# Fitting an antibody to a loop of the 4-fold beta flower protein

How does an antibody grip a loop in which aromatic rings alternate with small polar and acidic residues? It has to cover nonpolar surface while finding partners for the polar groups it takes away from water. That is the problem at this site on the 4-fold beta flower protein from Paraburkholderia. Nothing here is measured: all structures and effects are predicted.

Target: MDRLWTCGGRSLGYRDGDDLWTHDGRHVGRFVGNEVFDRNGRYLGEMMGTSRLVTSQKKIGLVRDGFVPRASRPITTTRYDYSAYPMDDGFEDFPAPENIGG

Starting antibody Fv: VH: EVQLVQSGAEVKKPGASVKVSCKASGYTFTDYSIHWVRQAPGQGLEWIGGIFLKMNVRKYRQKFQGRVTMTADTSTSTVYMELSSLRSEDTAVYYCARLDYLKVSDNHPTGLDVWGQGTLVTVSS VL: DVQVTQSPSSLSASVGDRVTITCRSSQSFLESNIVNFLSWYLHKPGKAPQLLIYEVSNRASGVPDRFSGSGSGTDFTLTISSLQPEDFATYYCMQENDASLTFGQGTKVEIK

Modelled complex:
């Protein structure tokens, strides 16, 4: 399981295999390569380095097959936030965990 | 061996520009940001700016905005800092240093852990 | 624009003394869940600065145990528990905020 932050430094959750989980135990995304898609198959963002997720503005609107979220997991206590990594004009921050899936 | 090696000393006249290079070796170049810090005679350390190589984004101290440009050549693992419209107050030793701003590993310090040897820039008439 | 104020600007001490240097940041981290990238450096003339402490209290590799960092909120301290001859140098704190770095003014530690 690989712990993840948004590019803007918010502590998000972790990657388990090809699944994105928030710290509060929600199954909010599926990885296809480095790209992440929500339950409806909509592009959320992609890996930047080994520990951050960022959203490429040119890919907003990409669609793949959706998925049925797995059952909720126990809350993980986590984590401090980091400083925001500066983003280029074609990128924006990955959604904060409270803003995914709802 | 992790190293930052800078170009040699420069002597310039007021109004000219200087371009200092900083060549990185021994680590994955894009994993660290590179920052430029100077020390004028009798003064403390002063941050000039940095380049964040994963996104190729630059941040400059406000005081240098408009006079400094930082660039990188990933094929040679080299960062450049160019300072224009030089004044006598710009006489200083200029350092490059790396910063693990991504926190690539829990074992990596998140301060300026490796520094170049410094480049003396002298601005005189 | 974070301001970082370091004190004292200089001090005289003998080998074996305990030395305390303080650093005050204009930005508070007291109620923040953000990792504080406050770090301390040693600088001798003719040499590049050397990282001593990062993230407030973590010693960099190879830095002796006599160096320690502490603090929270706006107030941070570097302590040298027993000065050694090689410790006479100028010390700087540095605060990171929003990808910008700010150094304190420096503290010169001189032999008494």
């Amino acid at each position: 399981m690989d712990r993840l932050w948004t590019c803007g430094g918010r502590s998000l959750g972790y990657r388990d295999g090809d699944d994105l989980w928030t710290h509060d135990g929600r199954h909010v995304g599926r990885f296809v390569g480095n790209e992440v898609f929500d339950r409806n198959g909509r592009y959320l963002g992609e890996m930047m380095g080994t520990s951050r997720l960022v959203t490429s503005q040119k890919k907003i609107g990409l669609v793949r097959d959706g998925f049925v979220p797995r059952a909720s997991r126990p809350i993980t206590t986590t984590r401090y936030d980091y400083s925001a990594y500066p983003m280029d004009d074609g990128f924006e921050d990955f959604p904060a965990p409270e803003n995914i899936g709802g | 061996e992790v190293q930052l090696v800078q170009s040699g000393a420069e002597v310039k006249k007021p109004g000219a520009s200087v371009k200092v290079s900083c060549k990185a070796s021994g680590y994955t170049f894009t994993d660290y940001s590179i920052h430029w810090v100077r020390q004028a005679p009798g003064q403390g350390l002063e941050w000039i700016g940095g380049i964040f190589l994963k996104m190729n984004v630059r941040k400059y101290r406000q005081k240098f905005q408009g006079r400094v440009t930082m660039t990188a050549d990933t094929s040679t693992s080299t960062v450049y800092m160019e300072l224009s419209s030089l004044r006598s107050e710009d006489t200083a030793v200029y350092y490059c240093a790396r910063l693990d701003y991504l926190k690539v590993s829990d074992n990596h310090p998140t301060g300026l852990d490796v520094w170049g040897q410094g480049t003396l820039v002298t601005v005189s008439s | 624009d974070v301001q970082v104020t370091q004190s004292p600007s200089s001090l005289s001490a003998s080998v074996g003394d305990r030395v305390t240097i303080t650093c005050r940041s204009s930005q508070s981290f007291l109620e923040s869940n953000i990792v504080n990238f406050l770090s301390w450096y040693l600088h001798k003339p003719g040499k590049a600065p050397q990282l001593l402490i990062y993230e407030v209290s973590n010693r960099a590799s190879g830095v002796p145990d006599r160096f320690s960092g502490s603090g929270s909120g706006t107030d941070f301290t570097l302590t040298i528990s027993s000065l050694q001859p090689e410790d006479f140098a100028t010390y700087y704190c540095m605060q990171e905020n929003d990808a910008s770095l700010t150094f304190g003014q420096g503290t010169k530690v001189e032999i008494k």

Binder residues carry H: for the heavy chain or L: for the light chain, and target residues have no prefix. Numbering is sequential along each chain.

The site centers on the target loop from T78 to D88. At the start, CDR-L1 lies along Y80, D81 and Y82, CDR-L3 reaches S83 and P86, and CDR-H2 and CDR-H3 gather around Y85.

## 1. H:K103W

The binder is changed by H:K103W, and the predicted result is much weaker binding. The CDR-H3 lysine rests against Y82, whereas the tryptophan design yields no reliable pose. A rigid double ring may not fit where a slim, flexible chain does.

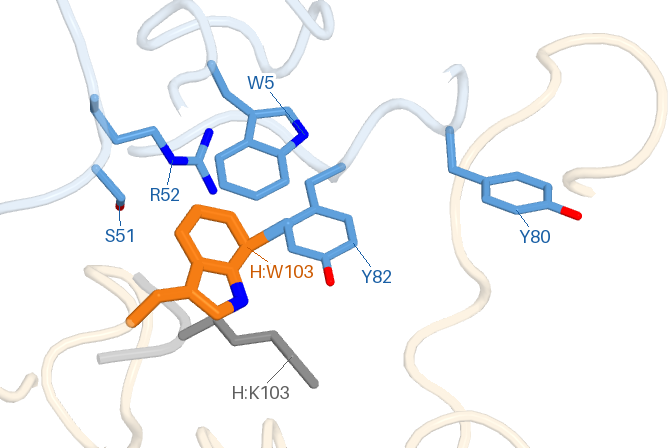
H:K103W, with the old side chain gray, the new one orange, and target residues including R52, Y80 and Y82 blue. Each close-up shows one of several predicted models, with close polar atoms joined by dashes; the text counts only contacts that most of the models share.

## 2. L:V35Y

Modeled here is L:V35Y, which appears to leave binding about the same. In CDR-L1, either residue contacts Y80 and Y82 and bonds backbone to backbone with D81. New contacts elsewhere, H:M55 with V54 and L:F37 with S83, bring no clear benefit, so valine stays.

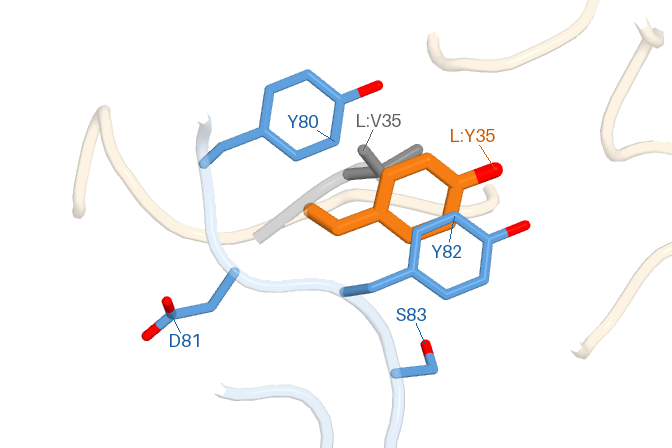
L:V35Y beside target Y80, D81, Y82 and S83.

## 3. H:F52W and L:E96L

If the binder acquires H:F52W and L:E96L, the complex is expected to be far less stable. Beforehand, H:F52 in CDR-H2 covers Y85 and P86, and L:E96 in CDR-L3 hydrogen-bonds to S83. Afterward, the binder cannot be placed with confidence. The larger ring, the lost polar group or both could be responsible.

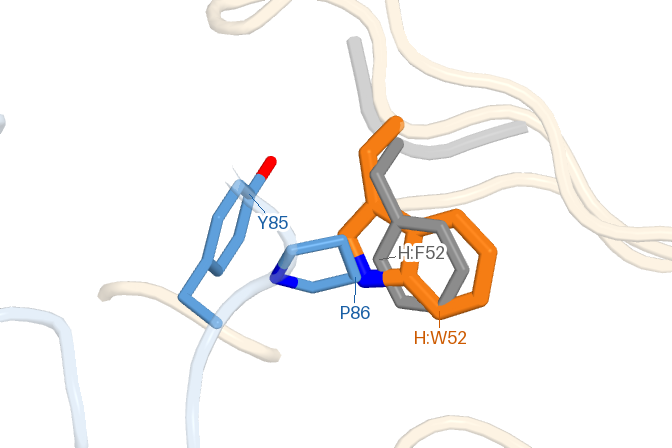
H:F52W laid onto the earlier design's pose, with target Y85 and P86.

## 4. H:M55F

With H:M55F in place, predicted binding is about the same. This CDR-H2 methionine nestles among M48, Y85, M87, D88 and F91. Phenylalanine keeps those neighbors and adds V54, suggesting that the largely nonpolar patch has room for a flat ring. Methionine is retained.

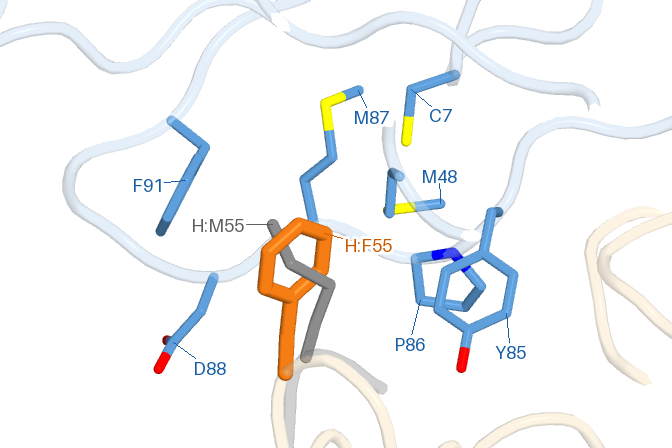
H:M55F among target residues including M48, Y85, M87 and F91.

## 5. H:M55L

The mutation is H:M55L, and what follows is a large drop in predicted binding. Methionine's fit against M48, Y85 and their neighbors gives way to an uncertain pose. Since phenylalanine is tolerated, shape is a likelier cause than size: leucine's fork may fit less well than a flexible chain or a flat ring.

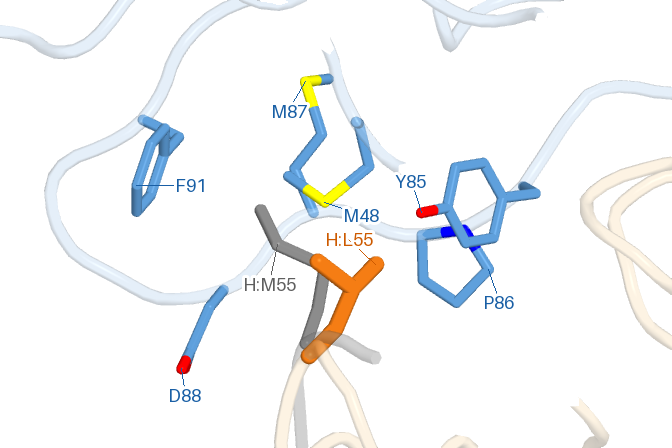
H:M55L with target residues including M48, Y85, M87 and F91.

## 6. H:Y101M and L:I34K

This design models H:Y101M with L:I34K, and it appears to enhance binding greatly. In CDR-H3, methionine keeps the backbone hydrogen bond to R52 and the contact with Y85. It gives up tyrosine's packing on S83 and P86 and its bond to the A84 backbone. In CDR-L1, lysine lies against D81 as isoleucine does, and nearby L:F37 now touches S83.

A slimmer residue may relieve crowding, and a positive charge may suit acidic D81, but neither mutation is tested alone. Both carry forward in the new best design so far.

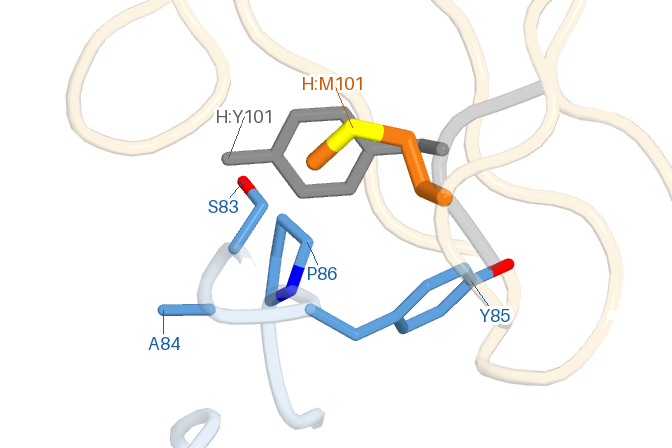
H:Y101M beside target S83, A84, Y85 and P86.

## 7. H:K54P

Should the best design so far acquire H:K54P, the complex is predicted to be less stable. The CDR-H2 lysine leans on Y85 and makes a backbone hydrogen bond to it. Proline touches M48 instead, and H:M55 also loses Y85. Proline lacks an amide hydrogen and restricts the backbone, which could explain these losses.

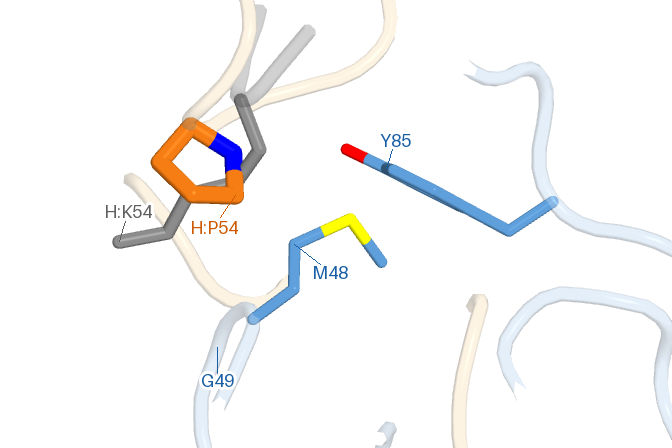
H:K54P near target M48, G49 and Y85.

## 8. H:V57Y

With H:V57Y, the binder is predicted to bind far worse. Valine in CDR-H2 contacts P86 and D88, while tyrosine keeps only P86, although H:M55 gains V54. The ring is probably too bulky to settle against this part of the loop.

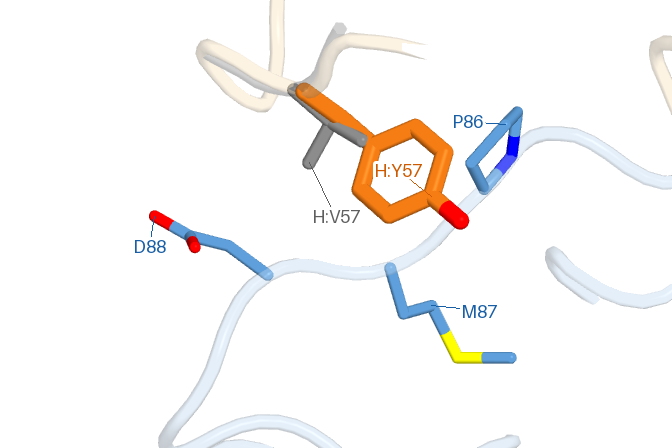
H:V57Y beside target P86, M87 and D88.

## 9. L:E96D

Changing the binder by L:E96D severely impairs predicted binding. Glutamate hydrogen-bonds to S83, but aspartate finds no lasting target contact, and the binder shifts position. The charge is unchanged and the chain is one carbon shorter, so reach seems to matter.

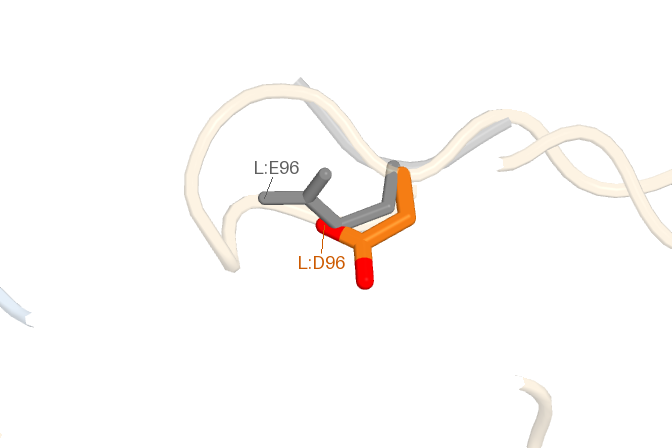
L:E96D, with the old binder laid onto the new pose and no target residue close enough to draw.

## 10. L:N33D

In the model, L:N33D appears to leave binding essentially unaffected. This CDR-L1 position keeps its backbone-to-backbone bond with D81, although aspartate brings a negative charge close to that acidic residue. A main-chain interaction plausibly depends little on the side chain. Asparagine stays.

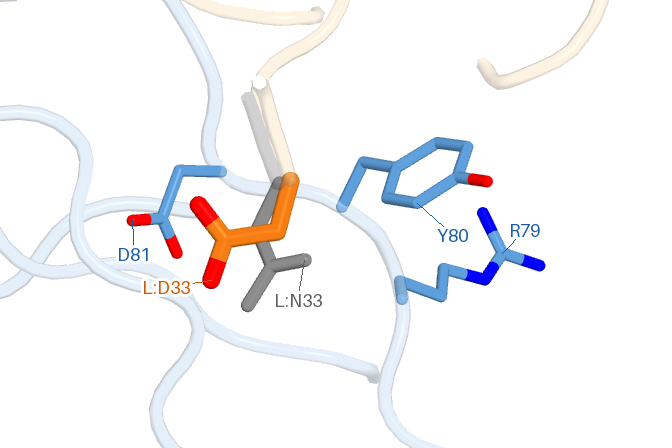
L:N33D near target R79, Y80 and D81.

## 11. H:M101F and L:E96I

Assuming the binder takes on H:M101F and L:E96I, the computed complex is far less stable. The old residues engage R52 and Y85 from the heavy chain and S83 from the light chain, while the new design has no dependable pose. Isoleucine cannot replace glutamate's hydrogen bond, but the ring at H:101 may also contribute.

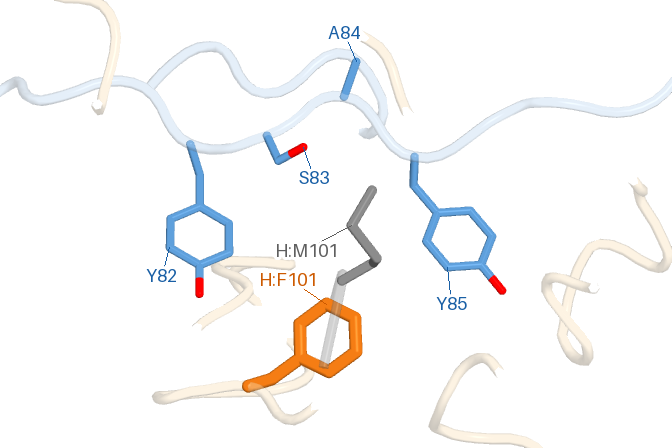
H:M101F laid onto the earlier design's pose, with target Y82, S83, A84 and Y85.

## 12. H:F52G

Once H:F52G is in place, the binder is expected to bind far worse. Phenylalanine covers Y85 and P86, whereas glycine only grazes Y85. Aromatic faces pack well against tyrosine and proline rings, and removing this one probably leaves a gap.

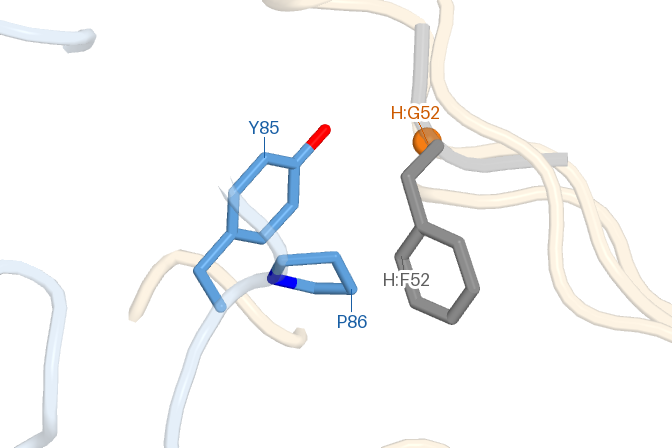
H:F52G beside target Y85 and P86.

## 13. H:V57T

The binder receives H:V57T, and predicted binding improves. Threonine keeps valine's contacts with P86 and D88, adds M87 and hydrogen-bonds to the P86 backbone. Elsewhere, H:K54 and H:L102 reach M48, and L:D98 gains a backbone hydrogen bond to S83.

Unlike tyrosine, threonine offers a hydroxyl at roughly valine's size, which likely lets it bond without crowding. This becomes the best design so far.

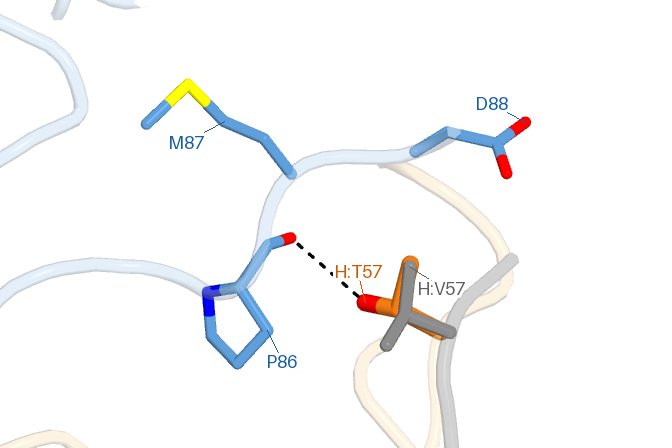
H:V57T beside target P86, M87 and D88.

## 14. L:D98I

The modeled mutation is L:D98I, and it appears to impair binding greatly. This CDR-L3 position loses its backbone hydrogen bond to S83 and merely brushes A84. Also lost are L:A99's backbone bond to S83 and the contacts of L:N33 with Y80 and H:L102 with M48. A branched, nonpolar residue may distort the loop and unsettle the wider interface.

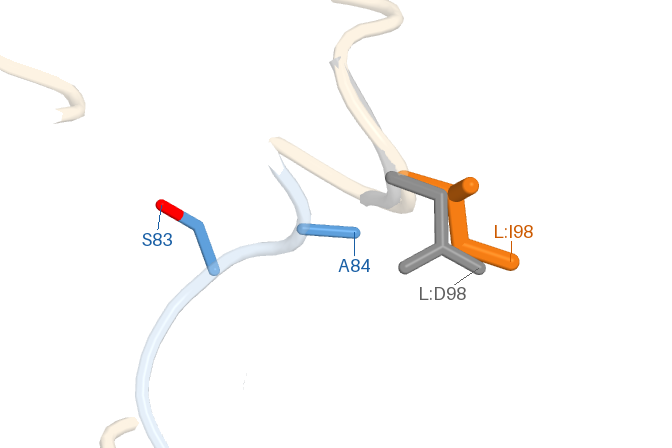
L:D98I near target S83 and A84.

## 15. L:A99G

Given L:A99G, the complex is predicted to be more stable. Alanine in CDR-L3 contacts P86 and makes a backbone hydrogen bond to S83. Glycine only skims A84, while H:K59 regains a contact with P86. The contacts alone do not explain the gain, though glycine's flexibility might ease strain. The mutation joins the best design so far.

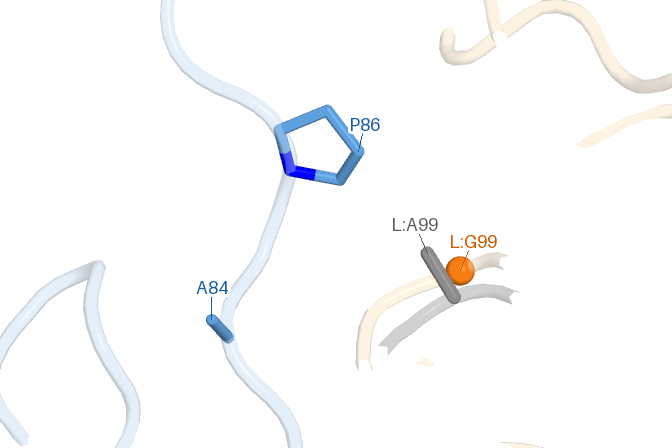
L:A99G near target A84 and P86.

## 16. H:K54L

With H:K54L in place, the modeled binder binds about as well as before. Leucine preserves lysine's packing against M48, G49 and Y85 and the backbone bond to Y85, and L:N33 gains a hydrogen bond to the R79 backbone. Taken with the proline result, this suggests that the backbone matters more here than charge. Lysine stays.

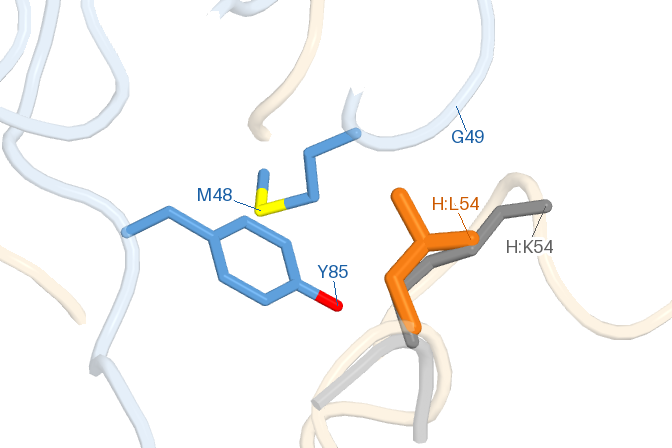
H:K54L beside target M48, G49 and Y85.

## What this target wants from a binder

The best design overall is design 15, which carries H:V57T, H:Y101M, L:I34K and L:A99G. It is predicted to bind far better than the start, with a confidently modeled interface.

Final sequence: VH: EVQLVQSGAEVKKPGASVKVSCKASGYTFTDYSIHWVRQAPGQGLEWIGGIFLKMNTRKYRQKFQGRVTMTADTSTSTVYMELSSLRSEDTAVYYCARLDMLKVSDNHPTGLDVWGQGTLVTVSS VL: DVQVTQSPSSLSASVGDRVTITCRSSQSFLESNKVNFLSWYLHKPGKAPQLLIYEVSNRASGVPDRFSGSGSGTDFTLTISSLQPEDFATYYCMQENDGSLTFGQGTKVEIK

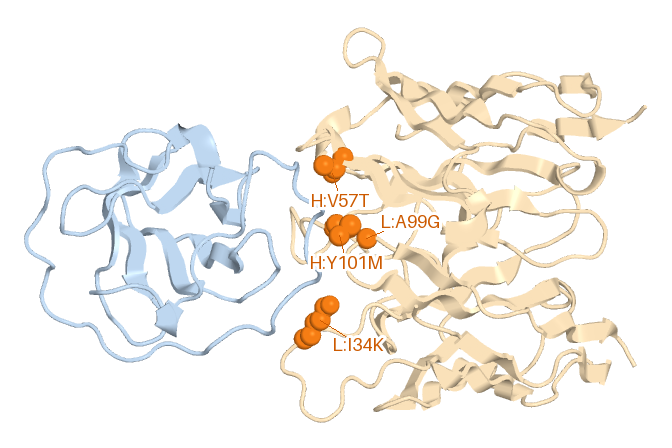
The whole final complex, with the target pale blue, the binder pale orange and side chains that differ from the start as orange spheres.

Around Y85, P86 and M48, the predictions favor well-shaped nonpolar cover: phenylalanine at H:52, and methionine or phenylalanine at H:55. They favor a small hydroxyl-bearing residue at H:57, and lysine or leucine at H:54, either of which preserves the backbone bond to Y85. Methionine at H:101 and lysine at L:34 are favored as a pair, with their separate contributions unknown.

Along D81 to A84, the predictions favor polar contacts: glutamate at L:96 to reach S83, and aspartate at L:98, helped by glycine at L:99. L:33 and L:35 hold D81 through the backbone and tolerate the substitutions tried.

The predictions argue against large rings at H:57 and H:103, glycine at H:52, proline at H:54, leucine at H:55, a shorter acid at L:96 and isoleucine at L:98. Even a substitution that preserves charge or hydrophobicity can be costly in these models if it changes reach or shape.